Minibinder variants against a Poaceae 4a-hydroxytetrahydrobiopterin dehydratase

The surface the binder covers on this grass 4a-hydroxytetrahydrobiopterin dehydratase consists of an exposed strand edge, the loop leading into it and the largely hydrophobic face of an adjacent helix. Nothing here has been made or assayed: all structures and binding effects are computed.

Target sequence: MEGRTLLRDQAAPSASAPTGRSASQATGDEAAAKVELSKRSCVSCNSKDLQAMSEDSAKTLLEQVAGWEMKNEGGILKLHRAWKVKNFAKGLEFFQLVAAVAEEEGHHPDLHLVGWNNVKIDVWTHSVSGLTDNDFILAAKINELKLGELLSKKKATAQE

Starting 64-residue binder: MKIESYPEKDGKTYGPLEYEIDYDSDNPTYKVKFEYRGIKVEIDAYSIEEALEYIYLIHKYFFR

The binder's fourth strand pairs with the target's strand through backbone hydrogen bonds, from K40, E42 and D44 to target L111 and L113. The binder's helix lies against target F88, L92 and Q96, and binder R37 forms a salt bridge with target E103. Each variant is built on the best design so far, the baseline, and compared with it.

Predicted binding to the target, given L57A+F62Y, drops sharply. In the baseline these binder helix residues rest against target F88 and Q96, respectively, but the variant cannot be placed reliably. Alanine may leave a gap beside F88, or tyrosine's hydroxyl may fit poorly; the pair does not separate these possibilities.

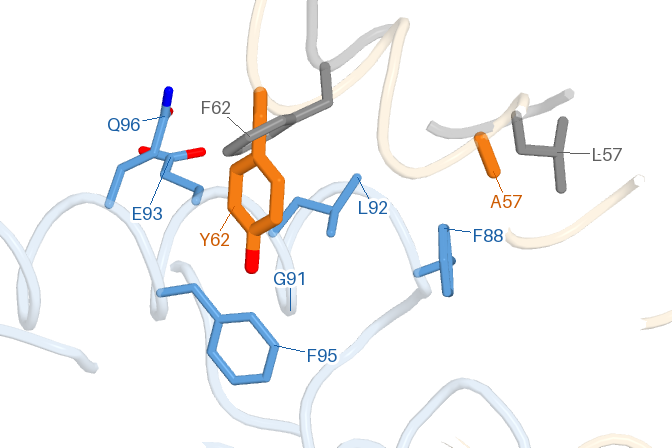
L57A+F62Y laid onto the baseline pose near target F88, L92 and Q96, with old side chains gray, new ones orange and target residues blue. Here and below, any dashes link polar atoms that lie close in one sampled model; the text counts only contacts that most of the models share.

After Y36L, the binder is expected to bind as before. On the binder's third strand, tyrosine touches target A99, and leucine keeps that contact while also reaching F95. An aliphatic side chain seems to serve this nonpolar patch as well as a ring does. The baseline stays.

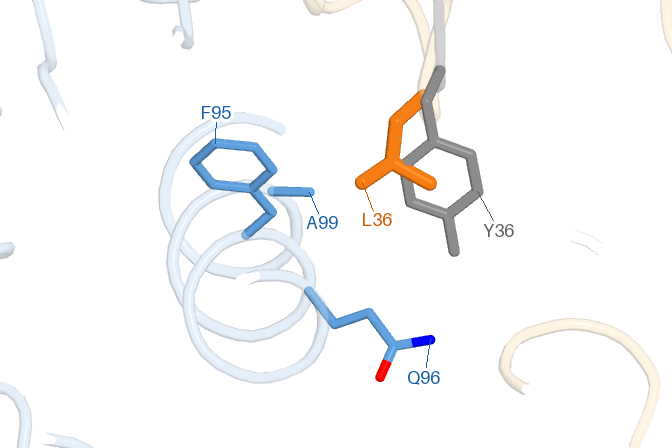
Y36L with target F95, Q96 and A99.

Predicted affinity for the Y36F+D44H variant stays about the same. Binder F36 has no consistent contact with the target, and binder I39 loses touch with target P109. On the pairing strand, H44 keeps aspartate's backbone bond to target L113 and its contact with V114. That bond needs no particular side chain, which may explain the tolerance.

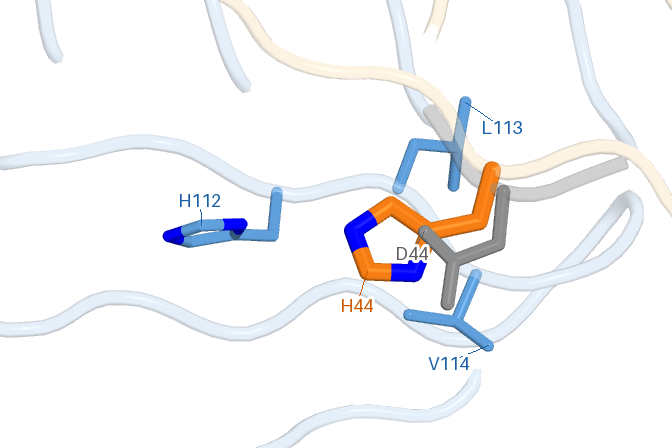
D44H with target H112, L113 and V114.

As a variant of the baseline, R37L+D44L is predicted to be about equally effective. In the binder's loop, L37 gives up the salt bridge but still touches target E103, and its backbone hydrogen-bonds to H108. Binder L44 preserves the contacts with target L113 and V114. The salt bridge appears dispensable in this combination, which is not kept.

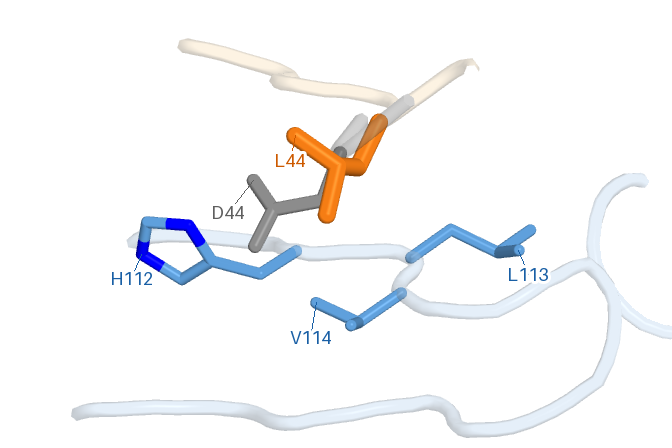
D44L with target H112, L113 and V114.

The G38D+I39Y variant is predicted to bind the target far worse. In the baseline, the binder's loop glycine grazes target H108, and I39 nestles among target A99, H108, P109 and L111. The variant has no dependable bound model. Tyrosine may crowd that hollow, or the turn may need glycine's backbone freedom.

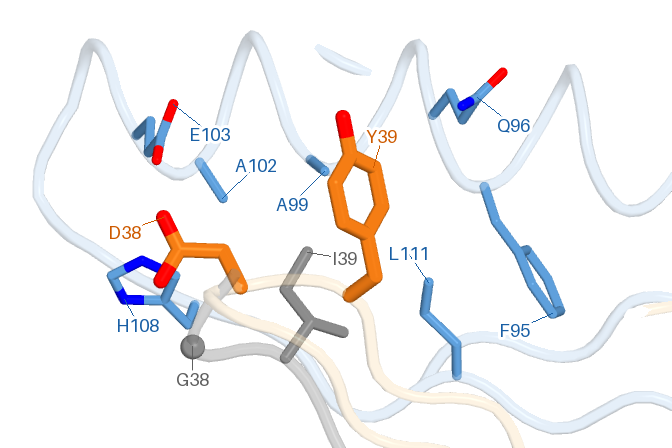
G38D+I39Y laid onto the baseline pose near target A99, H108 and L111.

Here's what I39Q+E42D does to this binder: it greatly lowers predicted affinity. Again the bound arrangement is uncertain. Glutamine would put a polar amide into the mostly nonpolar hollow by target L111, while aspartate, replacing a glutamate that lies against target H112, is a poor strand former. Either could undermine the pairing.

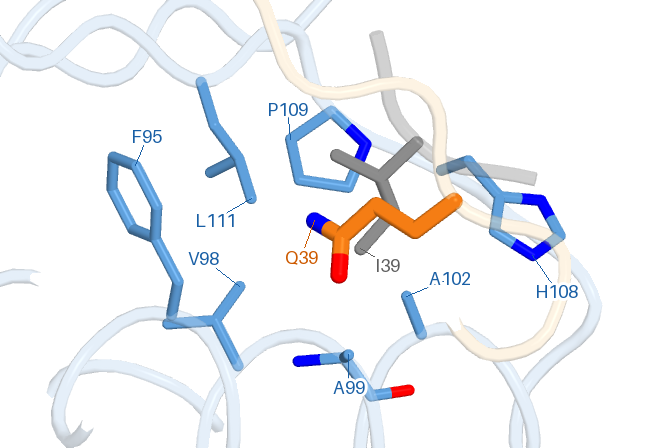
I39Q with target A99, H108, P109 and L111.

Computed binding, given I58Y, drops steeply. The isoleucine on the binder's helix sits against target L92, and with tyrosine there the prediction finds no trustworthy placement. Since this is the only substitution, a reasonable inference is that a large ring fits badly between the helices.

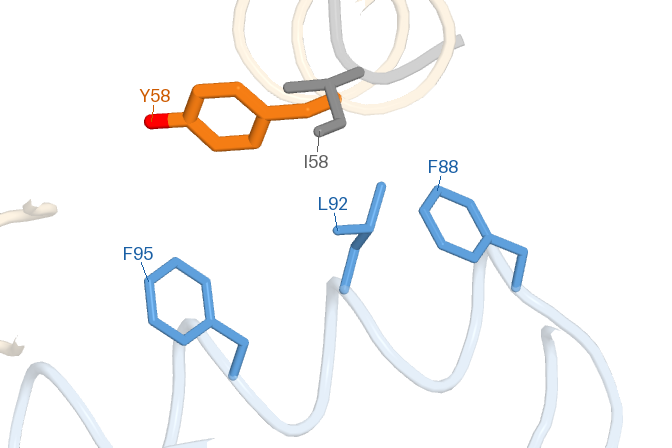
I58Y with target F88, L92 and F95.

After I58S, the binder is predicted to bind about as tightly as before. Serine only brushes target F88 and L92, so most of isoleucine's contact goes at no evident cost. Binder position 58 seems more sensitive to excess bulk than to lost hydrophobic surface. The starting design remains the baseline.

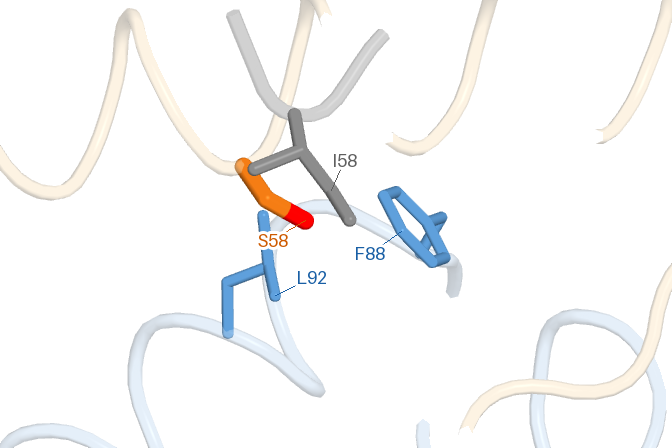
I58S with target F88 and L92.

Predicted affinity for the E42I variant goes up. Like glutamate, isoleucine makes backbone bonds to target L111 and L113 and lies against H112, so the contacts do not explain the gain. Its beta-branched side chain may steady the binder's pairing strand, and shedding a negative charge near target D110 could also help. E42I enters the baseline.

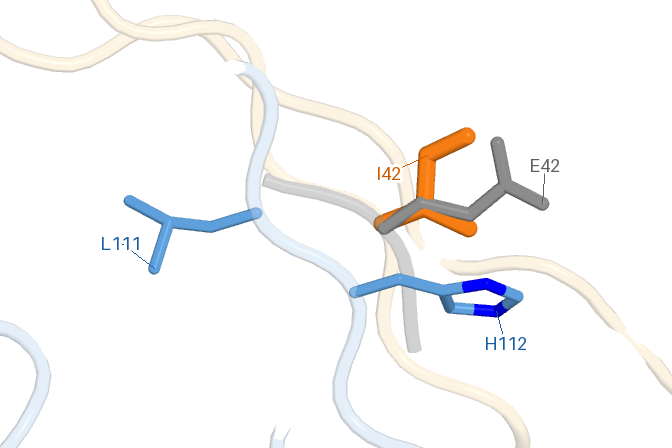
E42I with target L111 and H112.

As a variant of this baseline, I39F+Y46T is a much weaker binder in the prediction. Binder F39 reaches target A102 and H108 but loses isoleucine's contact with F95, while loop position 46 stays off the target either way. The backbone of binder F62 gains a hydrogen bond to target Q96, and binder D44 loses its hydrogen bond and packing with target H112. A rigid ring at 39 may wedge the strands out of their best fit, though Y46T could contribute through the binder's fold.

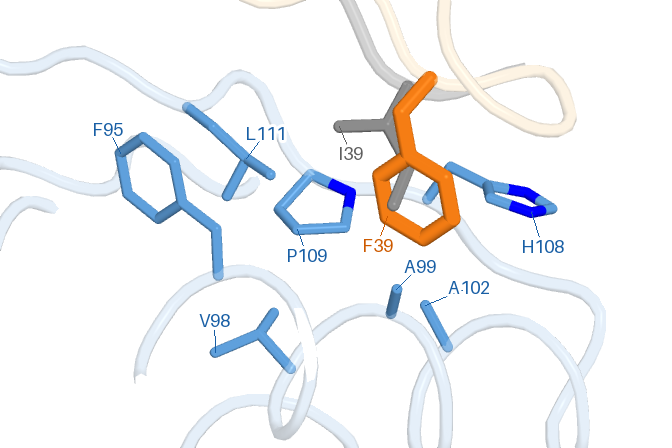
I39F with target F95, A99, A102, H108 and L111.

The I39M+K40R variant is expected to bind the target better. Binder M39 keeps target A99, P109 and L111, and exchanges F95 for V98 and H108. Binder R40 retains lysine's backbone bond to target L111, and the backbone of binder Y61 gains a hydrogen bond to target Q96. Flexible, nonpolar methionine may mold to the hollow, but its share cannot be separated from arginine's. Both are carried forward.

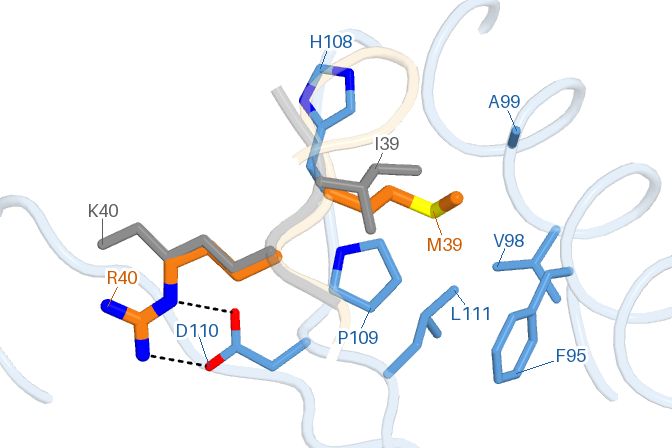
I39M+K40R with target V98, A99, H108, D110 and L111.

Here's what K31L+F62Y does: it leaves predicted affinity essentially unchanged. Position 31, on the binder's third strand, loses a faint contact with target H112. Binder Y62 keeps target L92 and Q96, lets go of F95 and hydrogen-bonds to the L92 backbone. Binder D44 trades its hold on target H112 for a bond to the G115 backbone. This tolerance of tyrosine casts suspicion on L57A in the earlier pair, although the background differs. The baseline stands.

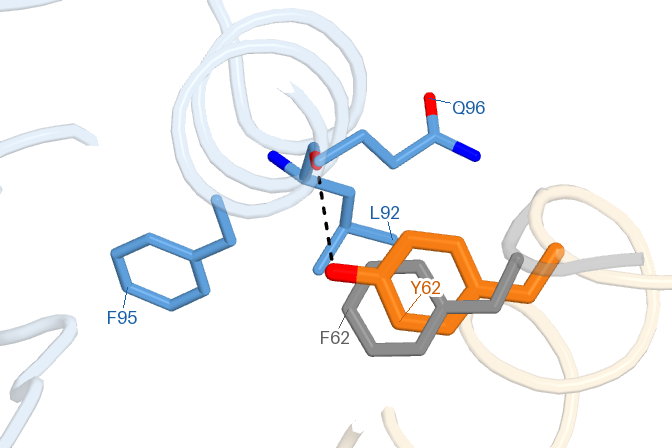
F62Y with target L92, F95 and Q96, the old binder laid onto the new pose.

Modelled binding, given V41N+Y54M, drops. On the binder's pairing strand, valine touches target F95 and L111, whereas asparagine keeps only F95. Binder helix residue M54 holds tyrosine's contact with target F88 and adds W116. New hydrogen bonds, from binder R40 to target H126 and binder E50 to target W116, do not compensate. An amide among hydrophobic side chains is the likelier cost, though it is not tested alone.

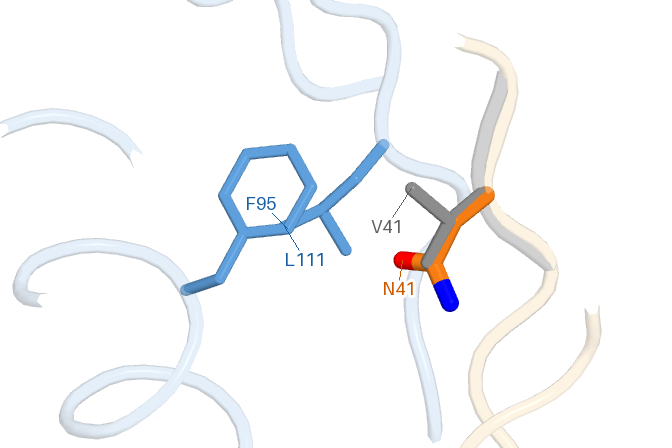
V41N with target F95 and L111.

After E35I+Y61I, the binder is predicted to bind more tightly. Position 35, on the binder's third strand, makes no lasting target contact before or after. On the binder's helix, I61 matches tyrosine's contacts with target A89 and L92 and its backbone bond to Q96. Binder R40 gains a hydrogen bond to target H126, but it also does so in the preceding variant, which is predicted to be weaker, so the contacts leave the gain largely unexplained. Both substitutions join the baseline.

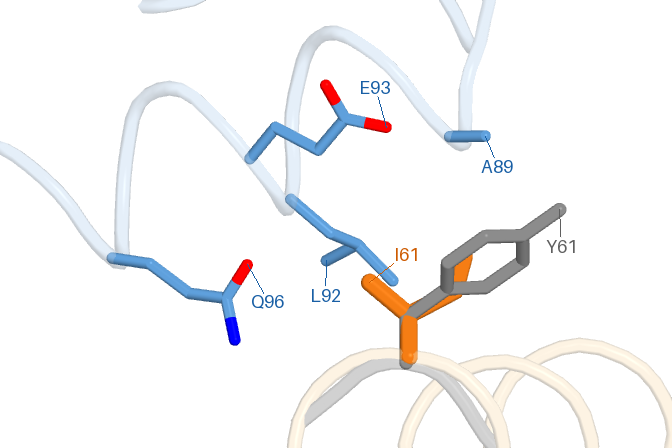
Y61I with target A89, L92, E93 and Q96.

Predicted affinity for the E18F variant holds level. Neither glutamate nor phenylalanine engages the target from this spot on the binder's second strand, so the added hydrophobic surface presumably has nothing to bind. It is not retained.

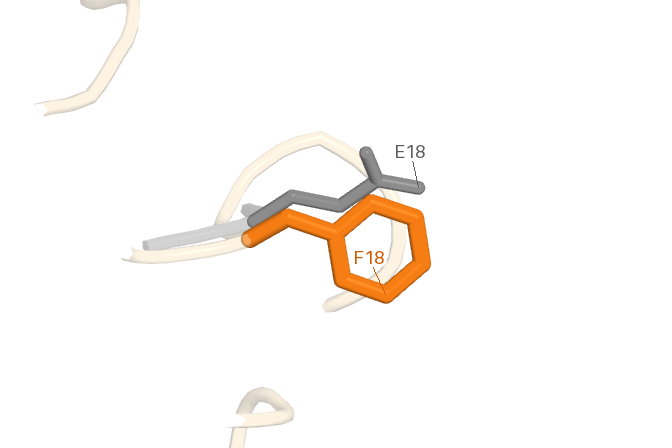
E18F, with no target residue close enough to be drawn.

Relative to the baseline, Y54W+I58W is predicted to be a far weaker binder. On the binder's helix, W54 still meets target F88, W58 adds F95 to L92, and L57 now touches L92 too. However, binder I61 loses its backbone bond to target Q96, binder F62 leaves target L92, and the bond from binder R40 to target H126 disappears. The bulky rings may prop the helices apart, consistent with I58Y.

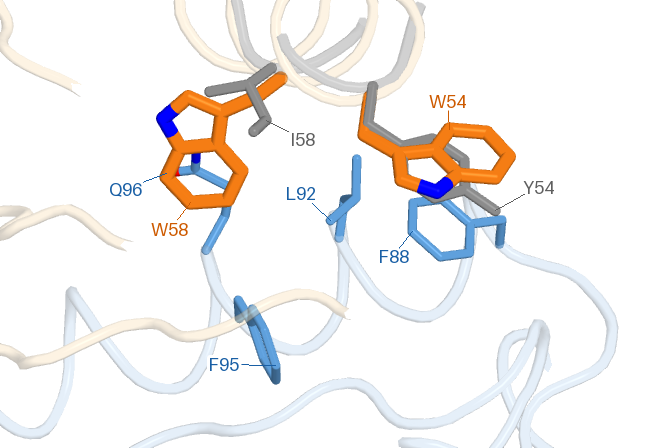
Y54W+I58W with target F88, L92, F95 and Q96, the old binder laid onto the new pose.

The Y36R+R37E variant binds the target far worse in the model. Binder Y36 lies against target Q96 and A99, while R36 only skims Q96. Binder E37 keeps target A99 and the backbone bond to H108 but loses E103 altogether. Binder R40 and D44 also lose their bonds to target H126 and H112. Since leucine is tolerated at both positions, the trouble may be the charges introduced: arginine by a nonpolar patch, and glutamate near the acidic E103.

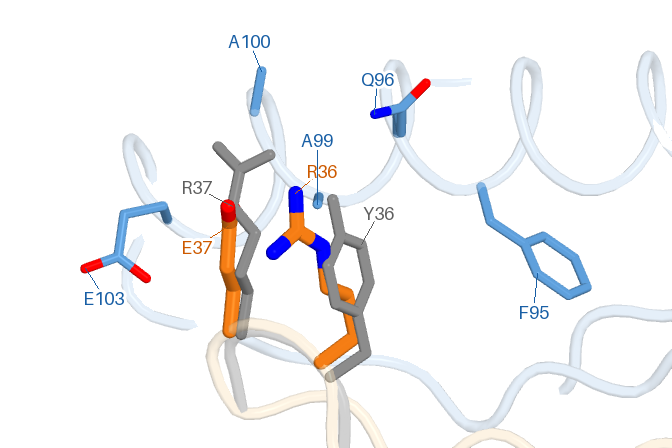
Y36R+R37E with target Q96, A99 and E103.

Here's what I58Y does on the current baseline: it lowers predicted affinity, though less severely than in the starting design. Tyrosine makes only glancing contact with target L92, where isoleucine sits snugly. Binder I61 loses its backbone bond to target Q96, and binder F62 loses target F95. Once more, a ring here seems to unseat the neighboring part of the helix.

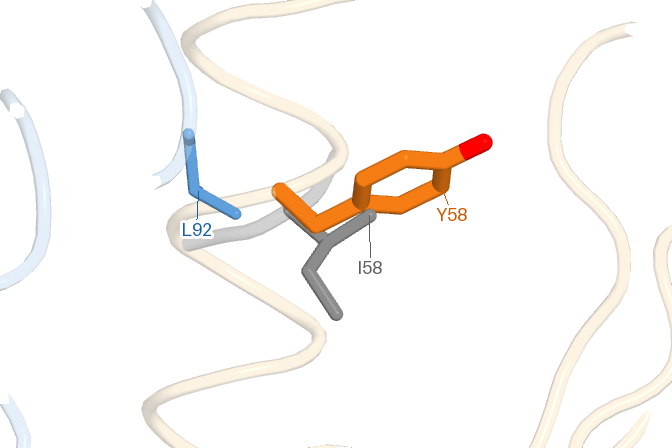
I58Y with target L92.

Predicted binding, given I42T, stays about level. Binder T42 keeps the backbone bonds to target L111 and L113, although it and binder D44 both lose contact with target H112. Threonine is also beta-branched and uncharged, which suggests those traits matter more here than covering the histidine. The baseline keeps isoleucine.

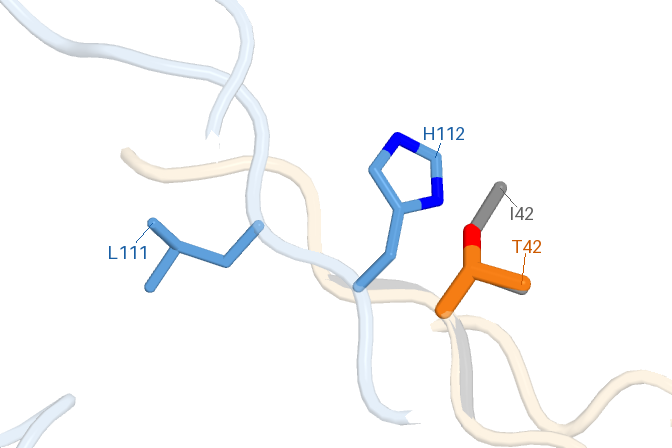
I42T with target L111 and H112.

The best design overall carries E35I+I39M+K40R+E42I+Y61I. It is predicted to bind far better than the starting design, and its interface is modelled with confidence.

Final sequence: MKIESYPEKDGKTYGPLEYEIDYDSDNPTYKVKFIYRGMRVIIDAYSIEEALEYIYLIHKIFFR

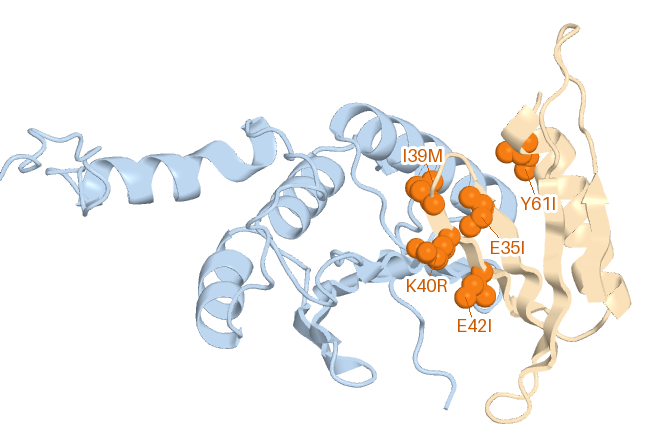
The final complex, target pale blue and binder pale orange, with side chains that differ from the start as orange spheres.

For this target, the predictions favor a binder strand that pairs with L111 and L113 through the backbone of positions 40, 42 and 44. An uncharged, beta-branched residue suits binder 42, while 44 accepts aspartate, histidine or leucine. Binder 39 appears to want a nonpolar, non-aromatic side chain in the hollow by target A99, P109 and L111, with methionine favored in combination with R40, which reaches target D110 and H126. Hydrophobic residues at binder 41 and 43 cover target F95, L111, F88 and L113.

On the binder's helix, the favored design sets Y54 and L57 against target F88, and I58, I61 and F62 around target L92. Large rings are best avoided at 58, where even serine is tolerated. Evidence from paired substitutions also argues, less firmly, against rings or glutamine at 39, asparagine at 41, alanine at 57, and aspartate at 38 or 42. Near target A99 and E103, the predictions favor an uncharged residue at binder 36 and arginine or leucine at 37, and disfavor arginine at 36 combined with glutamate at 37.